# Fitting a nanobody to an alkylated DNA repair protein

This site on an alkylated DNA repair protein from Bacteroidota posed a mixed chemical problem. Greasy and aromatic side chains lay beside charged ones, so a binder had to cover nonpolar surface without stranding polar groups. All structures and binding outcomes here were computed, and none was measured.

Target sequence: MADLFESYPRQILSHDGEAVYYGAIFEIAEARSLFDALHAQTPWKHDEVVMFGKKIVTKRKMAWYADNGLAYTYASSRKEALPWTPLLLKIREQVARLSGHTYNSCLLNLYHNGGEAMGWHADNEKELQKGGAIASLSLGARRKFAFKHRKDASRVDVWLDNGSLLVMKGALQEHWLHRLPPTQKVGEPRINLTFRTIKPL

Starting nanobody: QVQLQESGGGLVQAGGSLRLSCAASAADGFFTLMGWYRQAPGKERAAAAAAEEDGTAIAADSVKGRFTISRDNAKNTVYLQMNSLKPEDTAVYYCAALREGLFNSQYWGQGTQVTVSS

Predicted structure:
């Protein structure tokens, strides 16, 4: 046998950027407590748009937090930030310390079950600091997260466990797409906290 | 950044045909809706036709039976076949697309002029 001990943190991409998986950074009981607190306290809202006479409502819910005075424009849709809560500031401090980066915003996503997903995309909006780190903290249900390279055949999957941290940085957003695939195997909710650095206007 | 590039516009006689195409540049390849709006002189921009990811067509009553929409998801490209063109079809045609990502995101092309002469 060659038993390999999982060693964290672990770089999971072979080229054209960095994705560092830290595994769980909270004990199971603490991760559950964080999930319960955030689920109860966050002012969750669906995202909505009308196009071609159809109202499209994103089934997952979200809330966006940022330092005072920041605004985020995503594909021509300006989003107003909520003020940080003490809980989110504590989480941000721990994520910043572990990753060695600083963040001034957090987008929370609530996926009610495995049928709620996120399609292929990159986090390359003009408001983001180029080459900056993006930290993704997962709470609740375990979900698969997938990367595919824009130009070659490379693909990487990682399982995002309850309480786990994934940090994406370097050239990743220029060369890779990522998604949260749908699954019928998961009935329990997941909260994702994505910390980013928004550059001032 | 996603950019939409239209092509295929131009001048055509009434009764003629044109085929518009729109390709998403630097695209991630996952659009819930792709289609066309048009804006005639002095009018508000209005939806003309769109295709869902599975190819299901949406068309305004004014173009049903004359315009056919299709898409090639591998190329992130939507096509509008415009037949039996009338002078009232004269407009700037804007490619438009919707992607469900971090937020619901609308993307718009620069527009291509279609002119139908009597």
């Amino acid at each position: 046998m060659a038993d390999l001990f999982e060693s964290y943190p672990r770089q999971i991409l072979s080229h054209d950027g960095e994705a560092v998986y830290y595994g769980a950074i909270f004990e199971i009981a603490e991760a559950r407590s964080l999930f319960d607190a955030l689920h109860a306290q966050t002012p969750w809202k669906h995202d909505e748009v009308v196009m071609f006479g159809k109202k499209i409502v994103t089934k997952r819910k979200m809330a966006w937090y940022a330092d005072n005075g920041l605004a985020y424009t995503y594909a021509s849709s300006r989003k107003e930030a909520l003020p940080w809560t003490p809980l989110l500031l504590k989480i941000r401090e721990q994520v910043a310390r572990l990753s060695g980066h600083t963040y001034n915003s957090c987008l929370l996503n609530l996926y009610h079950n495995g049928g709620e997903a996120m399609g292929w995309h990159a986090d390359n909006e003009k408001e983001l600091q180029k080459g900056g780190a993006i930290a993704s903290l997962s709470l609740g249900a375990r979900r698969k997260f997938a990367f595919k390279h824009r130009k070659d055949a490379s693909r990487v999957d990682v399982w995002l466990d309850n309480g786990s941290l994934l940090v994406m940085k370097g050239a990743l957003q220029e060369h890779w797409l990522h998604r949260l695939p749908p699954t019928q195997k998961v009935g329990e909710p997941r909260i994702n906290l994505t910390f980013r650095t928004i550059k001032p206007l | 950044q996603v950019q939409l590039q239209e092509s295929g516009g131009g001048l055509v006689q009434a009764g003629g045909s044109l085929r518009l195409s729109c390709a998403a540049s630097a695209a991630d390849g996952f659009f819930t809706l792709m289609g066309w709006y048009r804006q005639a002189p002095g009018k508000e921009r209005a939806a003309a036709a769109a295709a869902e990811e599975d190819g299901t067509a949406i068309a305004a009553d004014s173009v049903k039976g004359r315009f056919t929409i299709s898409r090639d998801n591998a190329k992130n490209t939507v096509y509008l076949q415009m037949n039996s063109l009338k002078p009232e079809d004269t407009a700037v045609y804007y490619c438009a697309a919707l992607r469900e990502g971090l937020f619901n995101s609308q993307y718009w092309g620069q527009g291509t002029q279609v002119t139908v002469s009597s």

Numbering runs sequentially along each chain and follows no antibody scheme. Each variant was built on the running best, initially the starting nanobody. Substituted residues are the binder's, and the partners they touched are the target's.

## L33W/S105W

Leu33 in CDR1 rested on the target's Phe52 and Ile56, and Ser105 in CDR3 on Tyr74. With L33W/S105W, predicted binding came out far weaker than for the running best. The variant could not be placed reliably, perhaps because one or both bulky rings lacked room.

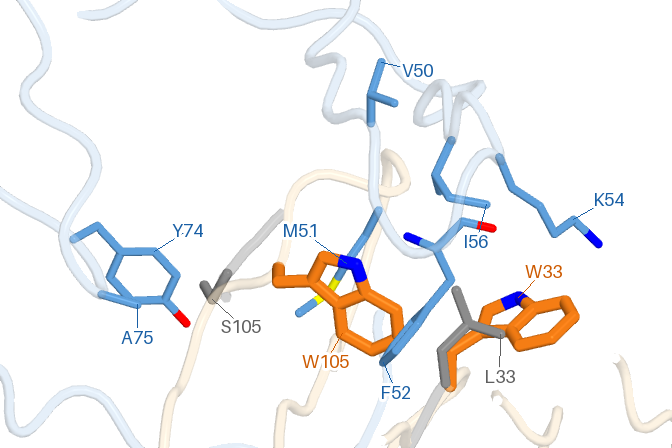
L33W/S105W overlaid on the earlier pose near target Phe52, Ile56 and Tyr74, with old side chains gray, new ones orange and target residues blue. These views use one predicted model apiece and draw its polar contacts as dashes; some don't hold up in repeat predictions, and the text doesn't count them.

## D28Y/Q106W

Asp28 in CDR1 touched His121 and Leu177, hydrogen-bonded to the Ala122 backbone and paired with Arg150. Gln106 in CDR3 lay against Val49 and Met51 and bonded to the Val50 backbone. D28Y/Q106W likely made the nanobody a much looser binder. No trustworthy pose emerged, and trading polar contacts for bulk was one possible cause.

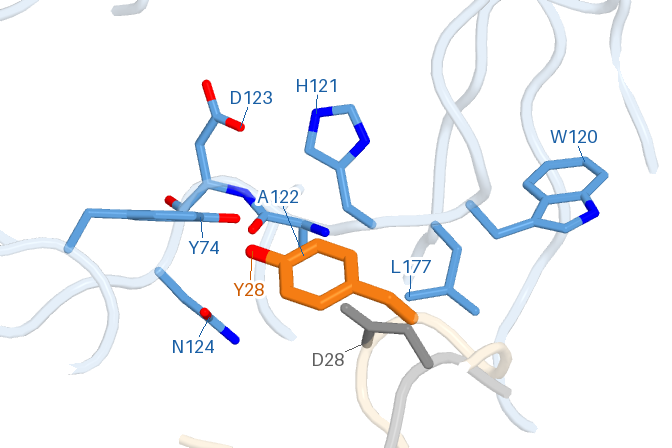
D28Y overlaid on the earlier pose near target His121, Ala122 and Leu177.

## F30K/E52D

Phe30 in CDR1 lay on Gly119, while Glu52 in CDR2 formed a salt bridge with Lys54. Predicted binding moved in neither direction with F30K/E52D. Neither replacement held a steady contact, suggesting that the original contacts had contributed little.

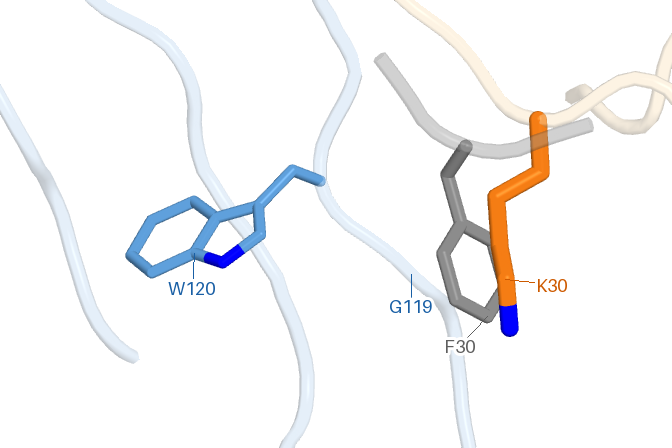
F30K beside target Gly119 and Trp120.

## F30D/N104L

Phe30 was replaced again, along with CDR3's Asn104, which touched Val49, hydrogen-bonded to Thr58 and bonded through its backbone to Asp47. F30D/N104L strongly favored predicted binding and became the running best.

Asp30 only grazed Trp120. Leu104 kept the backbone bond and nestled against Asp47, Glu48, Val49, Ile56 and Thr58. Covering this partly nonpolar patch plausibly explained the gain, although neither substitution was tested alone.

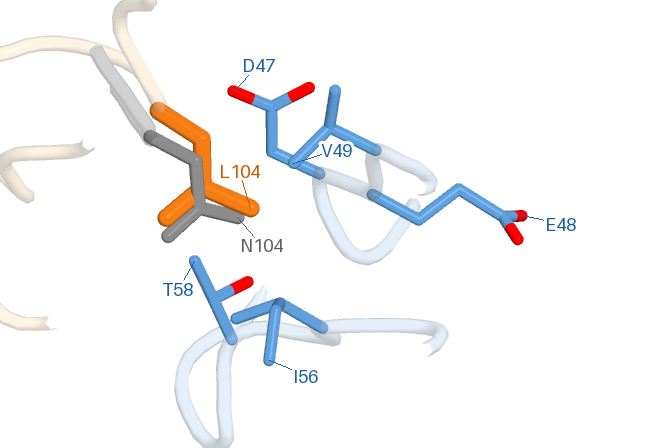
N104L among target Asp47, Glu48, Val49, Ile56 and Thr58.

## L33T/L98F

Leu33 covered Phe52 and Ile56, and CDR3's Leu98 covered Val49, Met51 and Ile56. With L33T/L98F, computed binding came out much weaker. Thr33 met Met51 and Phe52, and Phe98 kept Val49 and Met51. Neither reached Ile56, suggesting a poorer fit to this greasy surface.

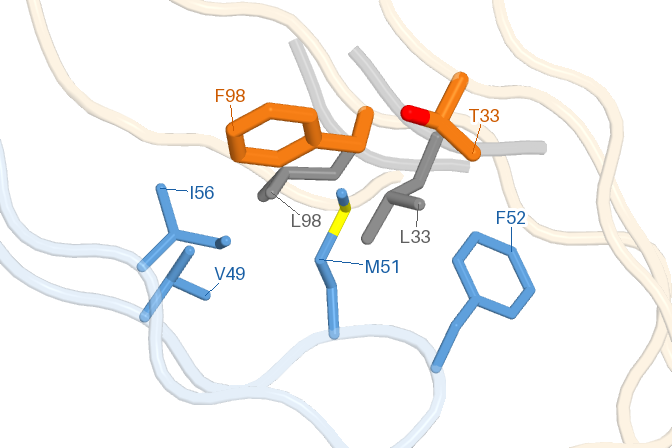
L33T/L98F against target Val49, Met51, Phe52 and Ile56.

## L102G/F103W

In CDR3, Leu102 touched Leu107, Glu125 and Arg196 and made a backbone bond to Arg60. Phe103 occupied a pocket of Asp47, Met62, Trp64, Tyr72, Tyr74, Lys79 and Leu107. L102G/F103W likely made the binder neither tighter nor looser. Trp103 kept the pocket contacts and Gly102 only the backbone bond, so the leucine side chain seemed dispensable.

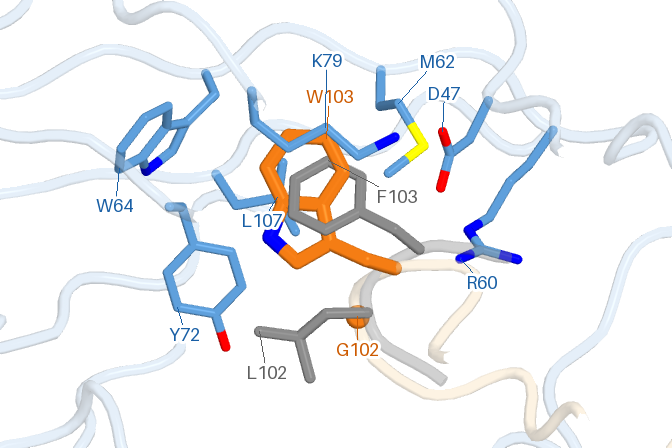
L102G/F103W near target Arg60, Met62, Trp64 and Tyr72.

## L104G/Y107S

Leu104 covered the patch around Val49, and CDR3's Tyr107 leaned on Ala75. L104G/Y107S sent predicted binding sharply downward. Gly104 merely brushed Tyr74 and Glu125, and Ser107 had no lasting partner. The binder's Gly101 and Leu102 also lost their backbone bonds to Arg60, as though the loop had lost an anchor.

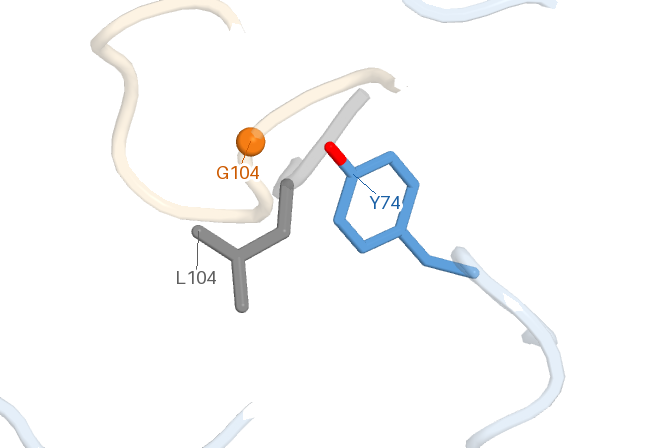
L104G near target Tyr74, with the earlier binder overlaid on the new pose.

## F103W/S105I

Phe103 sat in its aromatic pocket and Ser105 against Tyr74. Applied to the running best, F103W/S105I was binding-neutral in the model. Tryptophan again kept the pocket contacts, while Ile105 only skimmed Glu125, an acid with little to offer a hydrocarbon.

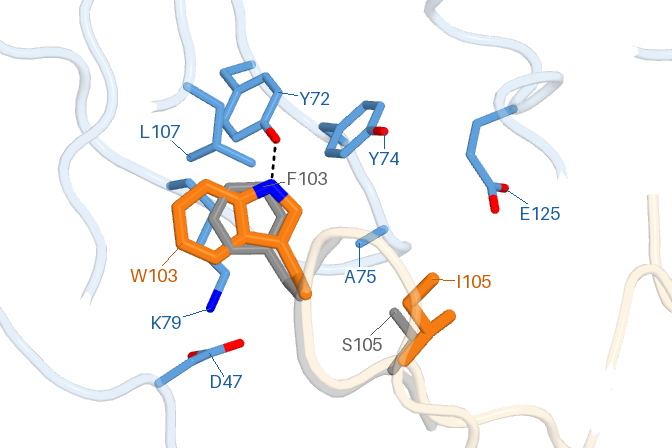
F103W/S105I near target Tyr72, Tyr74, Lys79 and Glu125.

## A96T/L104S

Ala96 in CDR3 scarcely reached Met51 and Phe52, whereas Leu104 was well packed around Val49. With A96T/L104S, predicted binding came out far weaker. Thr96 settled onto Met51 and Phe52. Ser104 hydrogen-bonded to Asp47 but gave up the leucine's packing, probably a poor exchange.

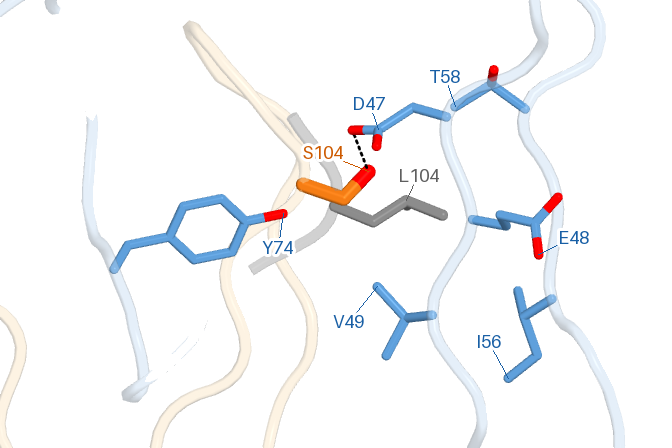
L104S near target Asp47, Val49, Ile56 and Thr58.

## A96S/F103L

Ala96 was at the fringe of Met51 and Phe52, and Phe103 filled its pocket. A96S/F103L likely left binding about as tight as before. Ser96 remained marginal, and Leu103 retained Met62, Tyr72, Lys79 and Leu107. The pocket apparently did not require a ring.

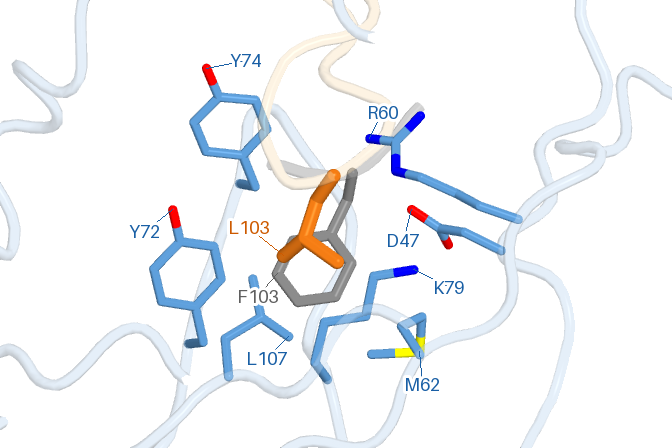
F103L among target Met62, Tyr72, Lys79 and Leu107.

## L98Y/Y107D

Leu98 spanned Val49, Met51 and Ile56, and Tyr107 touched Ala75. Predicted binding fell steeply with L98Y/Y107D. Tyr98 kept only Met51, Asp107 found no stable contact, and the binder's Leu33 lost Ile56. As with Phe98, a flat ring may have fitted worse than leucine.

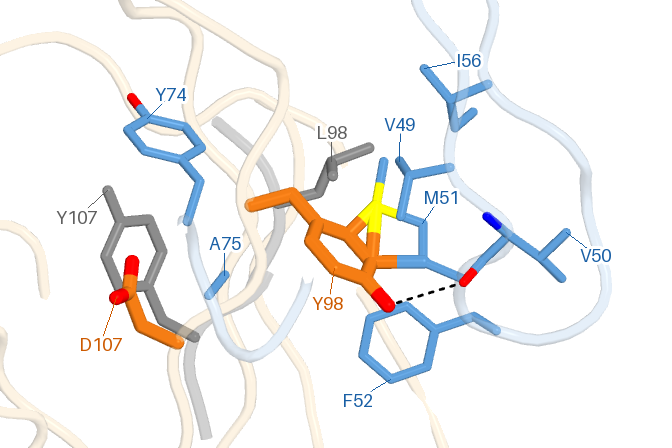
L98Y/Y107D near target Val49, Met51, Ile56 and Ala75.

## F103Y/L104T

Phe103 held the pocket and Leu104 the neighboring patch around Val49. F103Y/L104T strongly disfavored computed binding. Tyr103 hydrogen-bonded to Arg196 but packed only against Tyr72, Tyr74 and Leu107. Thr104 bonded to Asp47 but packed only against Val49. New hydrogen bonds seemingly failed to repay the lost packing.

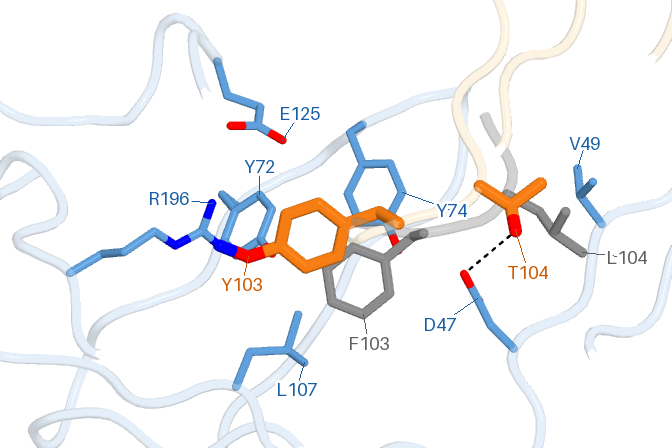
F103Y/L104T near target Asp47, Val49, Tyr72 and Arg196.

## L104I/Y107R

Leu104 lay across Asp47, Glu48, Val49, Ile56 and Thr58, with Tyr107 on Ala75. With L104I/Y107R, predicted binding came out weaker. Ile104 kept those partners except Glu48, Arg107 made no persistent contact, and the loop's backbone bonds to Arg60 disappeared. Either isoleucine's different branching or the missing tyrosine could have been responsible.

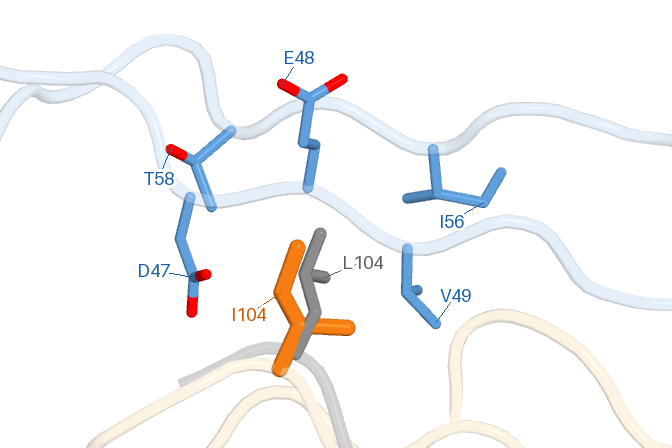
L104I among target Asp47, Glu48, Val49, Ile56 and Thr58.

## A96Q/Y107D

Ala96 lightly touched Met51 and Phe52, and Tyr107 rested on Ala75. A96Q/Y107D likely made the nanobody a looser binder. Gln96 reached Met51, Asp107 again went unpartnered, and the binder's Leu33 slipped off Ile56. Crowding at 96 or the lost ring at 107 might have explained the decline.

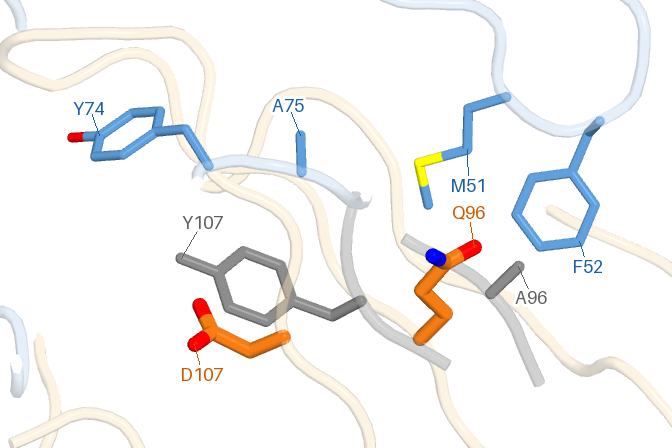
A96Q/Y107D near target Met51, Phe52, Tyr74 and Ala75.

## L33P/L102F

Leu33 contacted Phe52 and Ile56, while Leu102 contacted Arg60, Leu107, Glu125 and Arg196. L33P/L102F gave predicted binding no clear push either way. Pro33 preserved both contacts. Phe102 met Trp64, Tyr74, Leu107 and Arg196 and made a backbone bond to Glu125. The loop's backbone bonds to Arg60 were lost, perhaps offsetting the added packing.

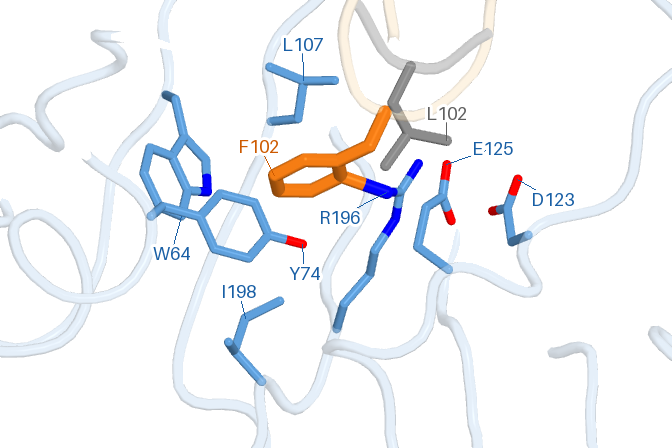
L102F among target Trp64, Tyr74, Leu107, Glu125 and Arg196.

## L102A/S105R

Leu102 lay against Leu107, Glu125 and Arg196, and Ser105 against Tyr74. L102A/S105R favored predicted binding and became the running best.

Ala102 made only glancing contacts. Arg105 kept Tyr74 and formed salt bridges with Glu125 and Glu127. A long, positive side chain suited this acidic loop and was the likelier source of the gain, though the smaller alanine may have helped make room.

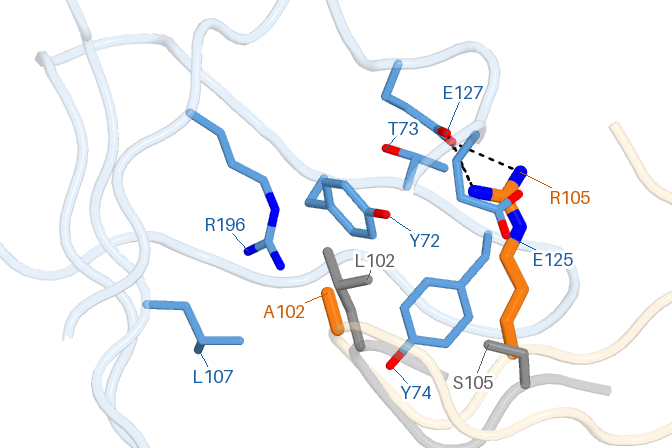
L102A/S105R near target Tyr74, Glu125 and Glu127.

## R99L/G101S

In CDR3, Arg99 hydrogen-bonded to Asn124 and paired with Glu125, while Gly101 made a backbone bond to Arg60. With R99L/G101S, predicted binding came out about equal to the running best. Leu99 lost steady contact. Ser101 kept the backbone bond, touched His121 and hydrogen-bonded to Glu125, possibly compensating.

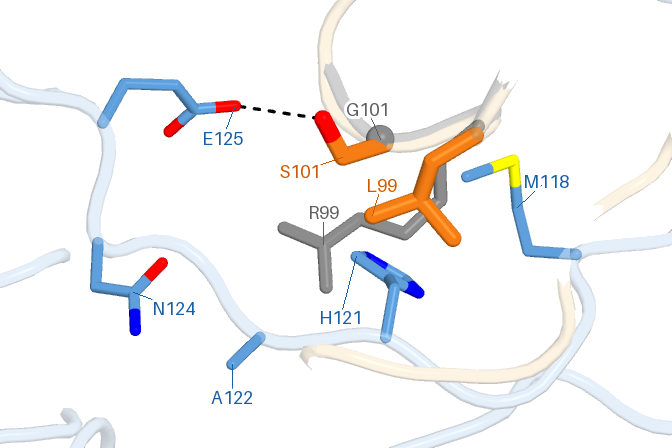
R99L/G101S near target His121, Asn124 and Glu125.

## What this target wants from a binder

The best design overall carried F30D/L102A/N104L/S105R. It had a confidently modelled interface and was predicted to bind far better than the start.

Final nanobody: QVQLQESGGGLVQAGGSLRLSCAASAADGDFTLMGWYRQAPGKERAAAAAAEEDGTAIAADSVKGRFTISRDNAKNTVYLQMNSLKPEDTAVYYCAALREGAFLRQYWGQGTQVTVSS

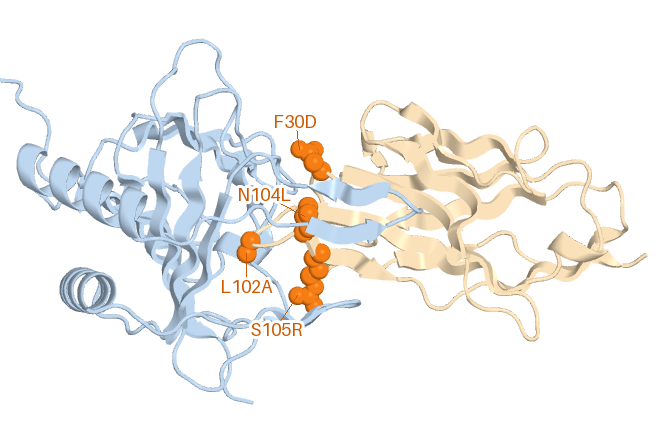
The final complex, with the target pale blue, the binder pale orange and side chains changed from the start as orange spheres.

The predictions favored nonpolar coverage of the target's Val49, Met51, Phe52 and Ile56. Leucine did best at binder positions 98 and 104, and leucine or proline served at 33, while the binder's framework Tyr37 also held Phe52. The pocket around the target's Met62 and Tyr72 accepted phenylalanine, tryptophan or leucine at 103.

For the polar surface, they favored arginine at 105, facing the target's Glu125 and Glu127, alongside alanine at the otherwise tolerant position 102. The binder's Asp30 ended up hydrogen-bonded to the target's Trp120 backbone.

They argued against small or polar residues at 104, rings at 98, and the bulky pairs tried at 33/105 and 28/106. Every variant lacking the binder's Tyr107 also fared worse. Because substitutions always came in pairs, these preferences remain inferences, firmest where several variants agreed.